Biochemist: A phenylalanine on one of the target's helices stands out at this site. The target is the lactose-specific phosphotransferase enzyme IIA component from Eubacteriales, and the binder is a nanobody.

Target sequence: MDYNTLAFSIIAEAGDAKSAAIEAARAALERDFAQAEACMEQCERSLSGAHQEQTDMLRAELSGNKQEVGLLMVHAQDHLSGAGLMRDMSGLIIELCKQIAKLEGEK

Starting nanobody: QLQLVESGGGLVQAGGSMRLSCAASGSVADHIMGWHRQAPGKQRELVAAIWFGIIGYDDSVKGRFTISRDNTKNTVYLQMNSLKVEDTAVYYCARLADELSPKSYWGQGTQVTVSS

Predicted complex (target, then binder):
């Protein structure tokens, strides 16, 4: 897989992860914690795919197949980082929603 | 809300050609546009993508498929030549997240069936 195609693939997988993380938080706001968990599992699978592609790129570079970093790969790394942040924030939102639901039930 | 509508799919014999179109309800000019496909029982995979003058193809379609776009019609194309049975899938048009748009958009997909 060439360098640009790899960057496009990372962007697509990061986008899928971000969307799944957002859907997980929305499900938790509606108290559908089973759906929230399913969406987070999808998010983790997409992030794992993107990280594997990034690792393969690193291995190629360490083997002497260096590539100049172009703007497309910078965008790919930015989207991957943003997806990871969204995964982390959605996790916190889900925990908050669970705590609110618990407090409402204890009342 | 951006809408993407794919067209041009159908049944074709192996070795044949087909052109897919993706009509967008908004601009495609400065965005990452792509075609993905999902065969039965498989994960959705990138087929081709375009961003400005940068183009990428999956190795399985390189030399057979060509992505292009017409920015004045907000339309993206996928020309598919030398089709194989293995190309049978639902093909999705996408506008991928980027600095100008943080959300990815997907069409509903169009079926491509390649018969031997």
């Amino acid at each position: 897989m060439d360098y640009n195609t790899l960057a496009f693939s990372i962007i697509a997988e990061a986008g899928d992860a971000k969307s799944a993380a957002i859907e997980a938080a929305r499900a938790a706001l509606e108290r559908d914690f089973a759906q929230a968990e399913a969406c987070m599992e999808q998010c983790e699978r997409s992030l794992s795919g993107a990280h594997q592609e990034q690792t393969d790129m690193l291995r190629a570079e360490l083997s002497g197949n260096k590539q100049e970093v172009g703007l497309l790969m910078v965008h790919a790394q930015d989207h991957l980082s943003g997806a990871g942040l969204m995964r982390d924030m959605s996790g916190l939102i889900i925990e908050l929603c669970k705590q609110i639901a618990k407090l409402e039930g204890e009342k | 809300q951006l809408q993407l509508v794919e067209s041009g799919g159908g049944l074709v014999q192996a070795g044949g050609s087909m052109r897919l179109s993706c009509a967008a309800s908004g601009s495609v000019a400065d965005h990452i546009m792509g075609w993905h496909r999902q065969a039965p029982g498989k994960q959705r995979e990138l087929v081709a993508a375009i961003w400005f003058g940068i183009i990428g193809y999956d190795d399985s379609v390189k030399g057979r498929f060509t992505i292009s776009r017409d920015n004045t019609k907000n339309t993206v194309y996928l020309q598919m030549n030398s089709l194989k049975v293995e190309d049978t899938a639902v093909y999705y048009c996408a506008r991928l997240a980027d600095e100008l748009s943080p959300k990815s958009y997907w069409g509903q997909g169009t079926q491509v069936t390649v018969s031997s």

How do the two meet?

Structural biologist: Every structure and effect here comes from computer prediction, not measurement. Numbering runs sequentially along each chain, with no antibody scheme. That phenylalanine is target F8, surrounded by binder I32, L46, A49, W51 and I54. Binder R44 and K62 form salt bridges with target D16 and D2, respectively, while CDR3 reaches target I11, A12, H75 and H79.

Biochemist: Each variant builds on the best design so far, the parent sequence. What does I55->V/Y57->N/D98->Q do, across CDR2 and CDR3?

Structural biologist: Predicted binding is reduced. Binder N57 keeps the backbone hydrogen bond to target T5, V55 gains one to target N4, and Q98 settles against target H79. However, binder R44 loses its salt bridge, and binder E99 its packing against target H75. Those losses may outweigh the gains, though no single substitution can be blamed. The parent sequence stays.

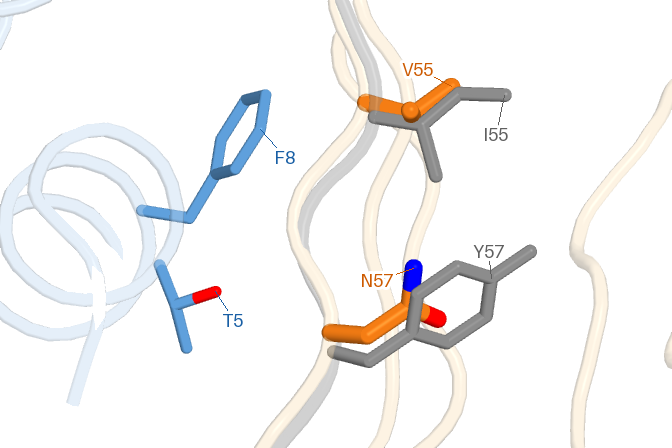
Y57->N and I55->V near target T5 and F8, with old side chains gray, new ones orange and target residues blue. These views use one predicted model apiece and draw its polar contacts as dashes; some don't hold up in repeat predictions, and the text doesn't count them.

Biochemist: What about P102->G in CDR3?

Structural biologist: The modelled interaction gets stronger, and G102 is carried forward. Proline only grazes target K18, whereas glycine lies lightly along target G15, D16, K18 and S19. Binder I55 and L100 gain backbone hydrogen bonds to target N4 and K18, and binder A97 replaces L96 against target I11. The R44 salt bridge goes, as does binder W51's packing against target L71. Removing the rigid proline ring plausibly lets the loop fit the helix better.

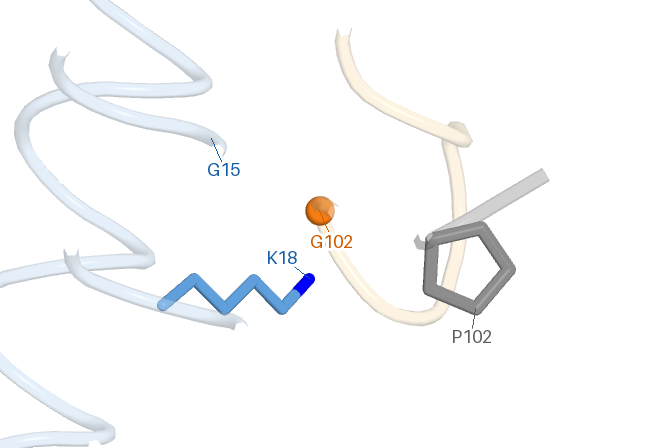
P102->G near target G15 and K18, with the old binder laid onto the new pose.

Biochemist: And I55->V by itself, in CDR2?

Structural biologist: Predicted binding is essentially unchanged, so I55 stays. Both residues make the backbone hydrogen bond to target N4, which apparently doesn't need isoleucine's extra carbon.

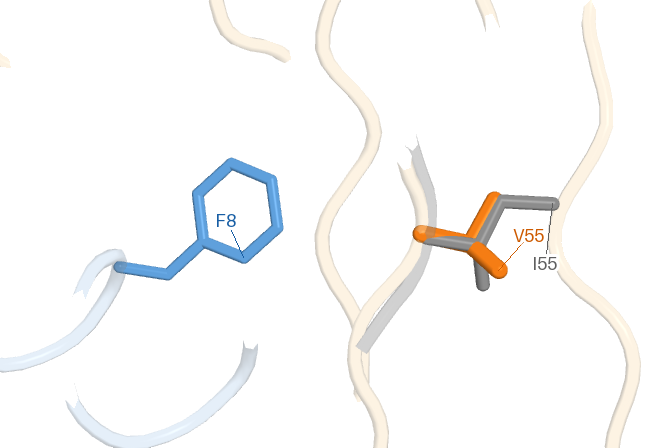
I55->V beside target F8.

Biochemist: How does L100->T/G102->D in CDR3 fare?

Structural biologist: It is expected to be a weaker binder and is set aside. Neither new residue holds a steady contact, so the backbone bond to target K18 and glycine's light touches disappear. Binder R44 regains its salt bridge and L96 its packing, without compensating. Aspartate may be unwelcome near target D16, but the substitutions aren't separated.

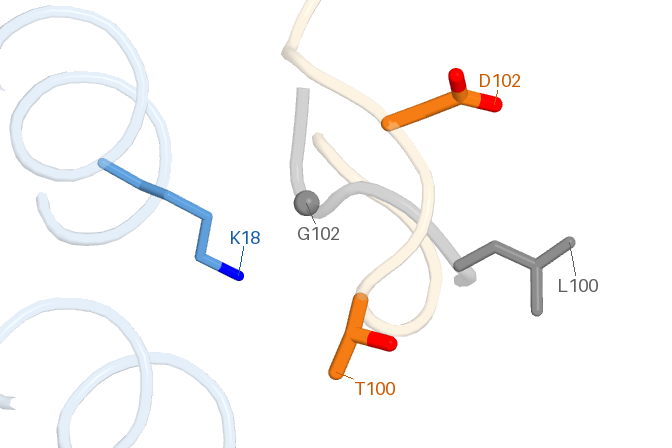
G102->D and L100->T near target K18, with the old binder superimposed on the new pose.

Biochemist: Suppose CDR2 takes I54->T/I55->D/G56->L.

Structural biologist: That is predicted to be severely damaging, and the parent sequence stands. In the parent, binder I54 rests against target N4, F8 and L72, I55 bonds to N4, and G56 lies close to target T5 and F8. The variant cannot be placed reliably, so its contacts are unknown. Losing a hydrophobic side chain while crowding the glycine position is a possible cause.

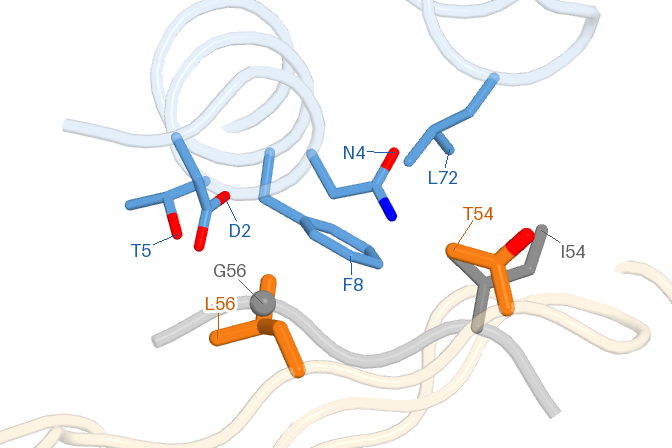
G56->L and I54->T with target D2, N4, T5, F8 and L72.

Biochemist: What happens with W51->L/G56->K in CDR2, together with S101->F in CDR3?

Structural biologist: Predicted binding is greatly reduced, so none is kept. Again the prediction settles on no trustworthy arrangement. Binder W51 normally spreads its broad ring against target F8, L72 and H75, a surface leucine probably cannot cover. Binder G56 and S101, both small and lightly in contact, also become bulky. Any of these could contribute.

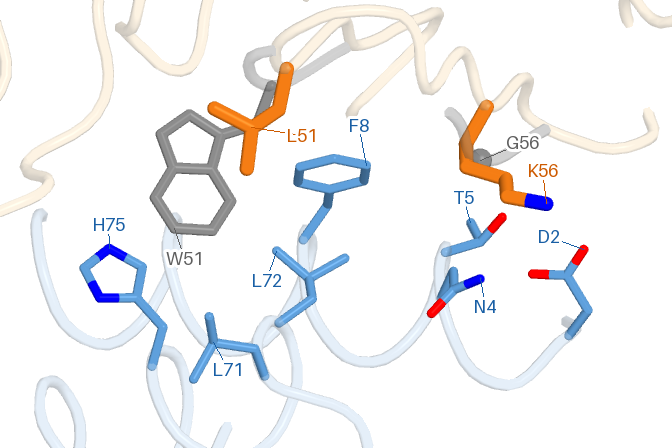
G56->K and W51->L with target residues including T5, F8, L72 and H75.

Biochemist: And A97->G in CDR3?

Structural biologist: It is predicted to weaken binding, so alanine remains. Its methyl group sits against target I11, while glycine makes a backbone hydrogen bond to target H79 instead. The bond to target K18 shifts from binder L100 to S101, and that to target N4 is lost. The methyl may help seat the loop through both packing and reduced flexibility.

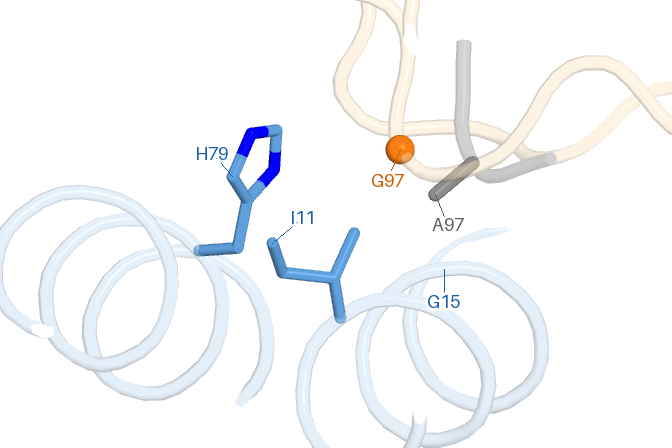
A97->G among target I11, G15 and H79.

Biochemist: What does G102->Q do in the same loop?

Structural biologist: The modelled interaction gets weaker, and G102 stays. Glutamine only brushes target K18, and the contacts elsewhere revert to those seen with proline. Since proline, glutamine and the aspartate-containing variant all trail glycine, I infer that this position benefits from minimal bulk or glycine's backbone freedom.

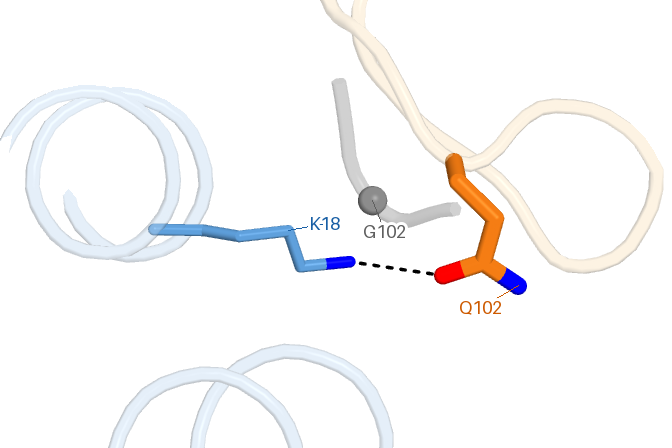
G102->Q near target K18, with the old binder overlaid on the new pose.

Biochemist: How about L96->I, also in CDR3?

Structural biologist: It is predicted to be tolerated, with no clear gain, so L96 stays. Isoleucine fits against target A12, which leucine only skims, but that closer contact seems to add little.

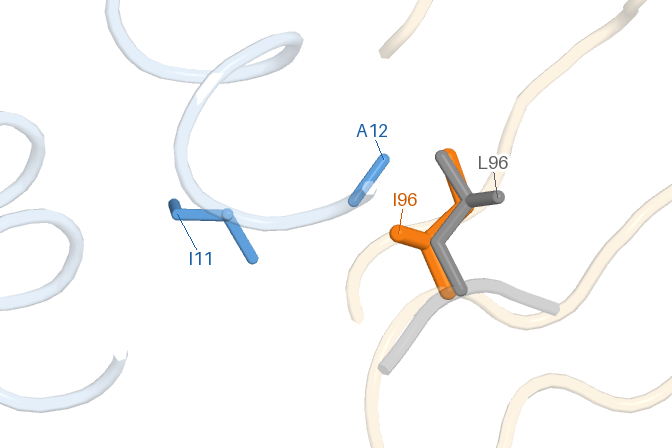
L96->I beside target I11 and A12.

Biochemist: And L96->M?

Structural biologist: Predicted binding is reduced, and leucine is retained. Methionine reaches both target I11 and A12, but binder A97 loses its packing against I11, W51 its packing against target H75, and I55 its bond to target N4. The longer side chain may gain contact at the expense of the surrounding fit.

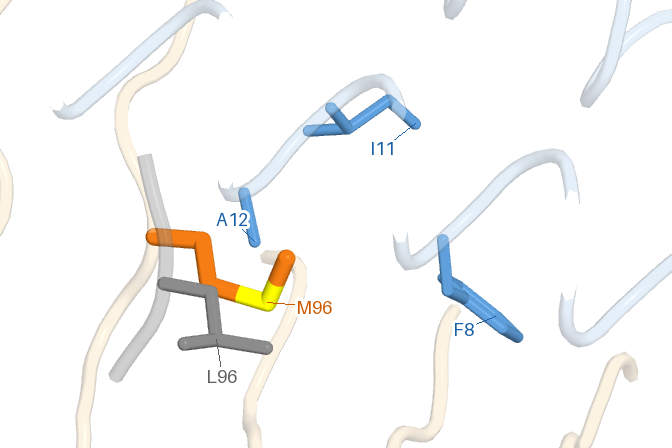
L96->M with target F8, I11 and A12.

Biochemist: What comes of I55->M/E99->Q/S101->D, spanning CDR2 and CDR3?

Structural biologist: This variant is expected to be a weaker binder and is dropped. Binder M55 lacks the backbone bond to target N4, Q99 remains as peripheral as the glutamate, and D101 gives up serine's light contact with target K18, S19 and I22. Binder W51 and I54 also lose packing against target H75 and L72, so loosening around the hydrophobic patch may contribute.

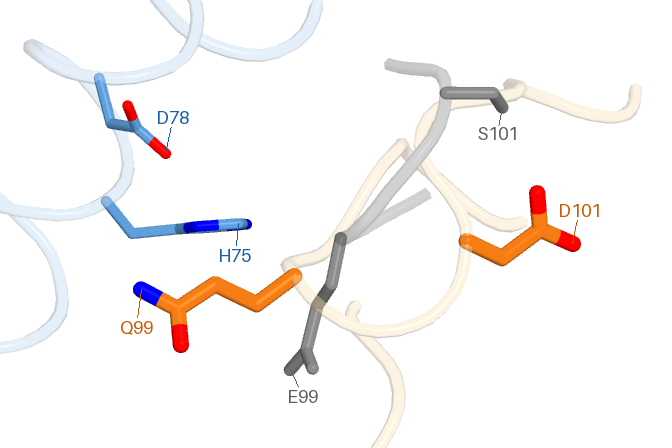
E99->Q and S101->D with target H75 and D78, the old binder laid onto the new pose.

Biochemist: Over in CDR1, what about I32->M?

Structural biologist: That is predicted to be damaging, so I32 stays. Both side chains lie against target F8 and I11, and the contacts don't explain the difference. Perhaps the stiffer, branched isoleucine fits more snugly.

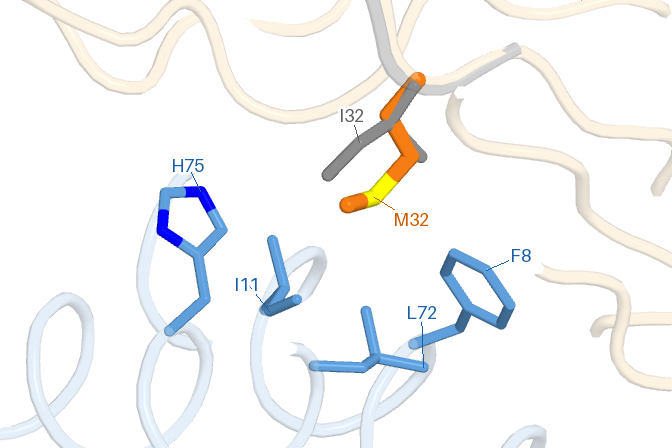
I32->M with target F8, I11, L72 and H75.

Biochemist: How does I54->P/D58->E/K103->F, in CDR2 and CDR3, turn out?

Structural biologist: The modelled interaction gets weaker, leaving the parent sequence in place. Binder P54 keeps target F8 and L72 but loses N4, E58 grazes target T5 as aspartate does, and F103 gains packing against target I22. Binder A97 no longer rests on target I11, and L100 loses its bond to target K18. Proline may distort CDR2, though its effect isn't isolated.

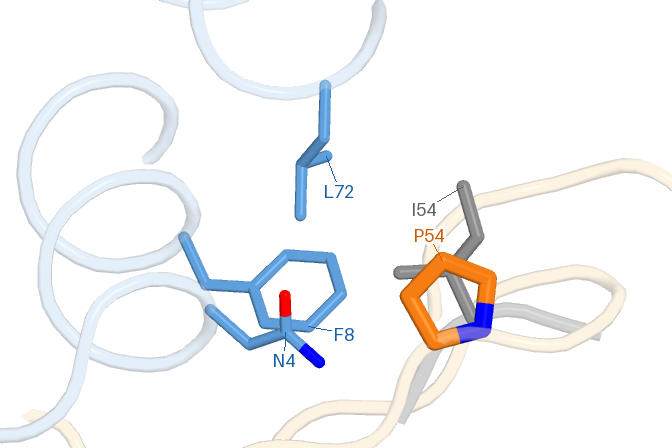
I54->P beside target N4, F8 and L72.

Biochemist: And L100->I in CDR3?

Structural biologist: Predicted binding is about the same, and L100 stays. Either residue bonds to target K18 through the backbone, which probably makes the side chain's branching unimportant.

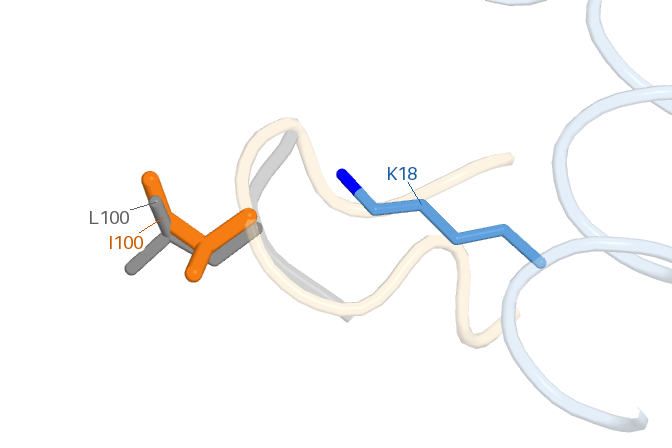
L100->I near target K18.

Biochemist: What about F52->L/K103->R/S104->N, in CDR2 and CDR3?

Structural biologist: It is predicted to strengthen binding and becomes the parent sequence. Binder K103 and S104 make only glancing contacts. R103 lies along target S19 and I22 and forms a salt bridge with target E23, despite the like charge of target R26 nearby. Binder N104 nestles against target G15 and hydrogen-bonds to target D16, with backbone-mediated bonds to target A12 and S19.

Binder L96 and A97 now pack against target A12 and H79, while A97's packing against target I11 and the I55 and L100 backbone bonds go. Position 52 has no steady contact either way, so the new polar network is the likely source of the gain, although no substitution is tested alone.

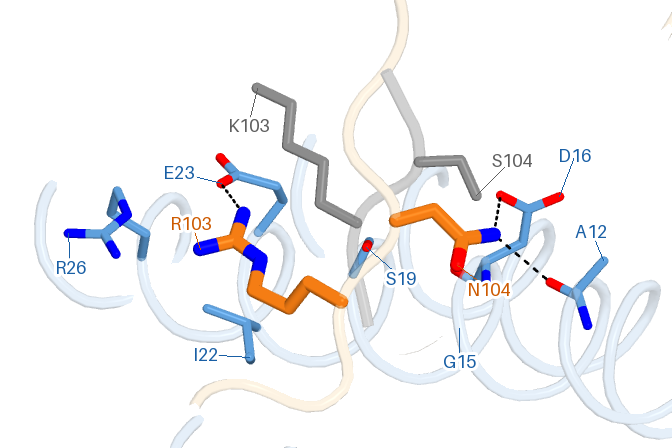
K103->R and S104->N with target A12, G15, D16, S19, I22, E23 and R26.

Biochemist: What does I55->Q/S101->Q do to those two loops?

Structural biologist: Predicted binding is sharply reduced, so neither is kept. Position 55 skims target N4 and F8 before and after. Binder S101 now supplies the backbone bond to target K18, and Q101 loses it, while binder W51 and A97 lose packing against target H75 and H79. A longer residue at 101 may unseat CDR3, but Q55 could share the blame.

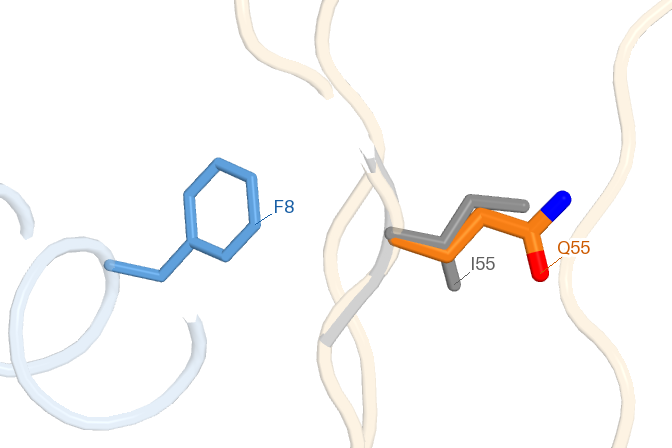
I55->Q beside target F8.

Biochemist: And L100->D/S101->T in CDR3?

Structural biologist: The pair is predicted to be advantageous and is carried forward. Binder T101 keeps the backbone bond to target K18, and position 100 has no steady contact as either leucine or aspartate. The contacts don't account for the gain; an effect on loop shape is only a guess.

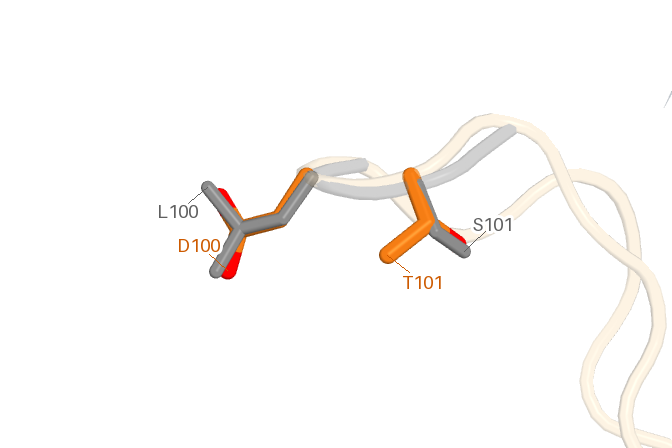
S101->T and L100->D, with no target residue close enough to be drawn.

Biochemist: Which design comes out best overall?

Structural biologist: That latest variant, which carries F52->L/L100->D/S101->T/P102->G/K103->R/S104->N. It is expected to be a far stronger binder than the starting nanobody, and its interface is predicted with confidence.

Final sequence: QLQLVESGGGLVQAGGSMRLSCAASGSVADHIMGWHRQAPGKQRELVAAIWLGIIGYDDSVKGRFTISRDNTKNTVYLQMNSLKVEDTAVYYCARLADEDTGRNYWGQGTQVTVSS

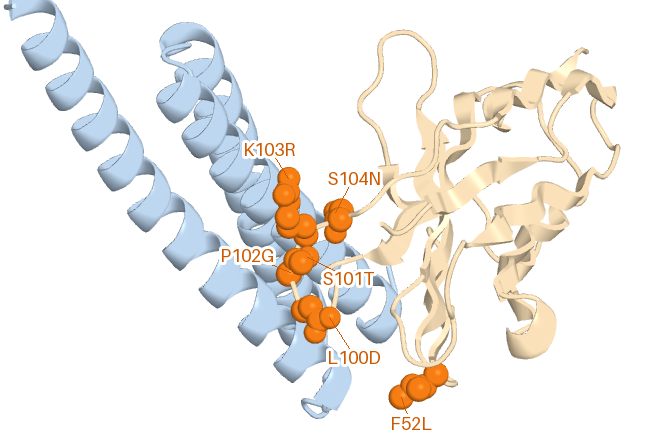
The whole final complex, with the target pale blue, the binder pale orange and side chains that differ from the start as orange spheres.

Biochemist: So what does this target want from a binder?

Structural biologist: The predictions favor a hydrophobic cradle for target F8, made of branched I32, L46 and I54, small A49 and aromatic W51, and extending to target I11, L72 and H75. At its edge, binder Y57, D59 and K62 make polar contacts with target T5, M1 and D2.

In CDR3 they favor leucine or isoleucine at 96, alanine at 97, serine or threonine at 101 for the backbone bond to target K18, and glycine at 102. Aspartate suits 100, at least alongside T101. Long, positive R103 and the amide of N104 complement the target helix from A12 to E23.

They disfavor methionine at binder positions 32 and 96, glycine at 97, and the larger residues tried at 102. Bulk at 56 or 101 and replacement of W51 or I54 look risky, though that evidence comes from combined substitutions. The salt bridge from binder R44 to target D16 appears in the final design but also in several variants predicted to be weaker, so gaining it is no reason to give up the fit around target F8 or along the helix.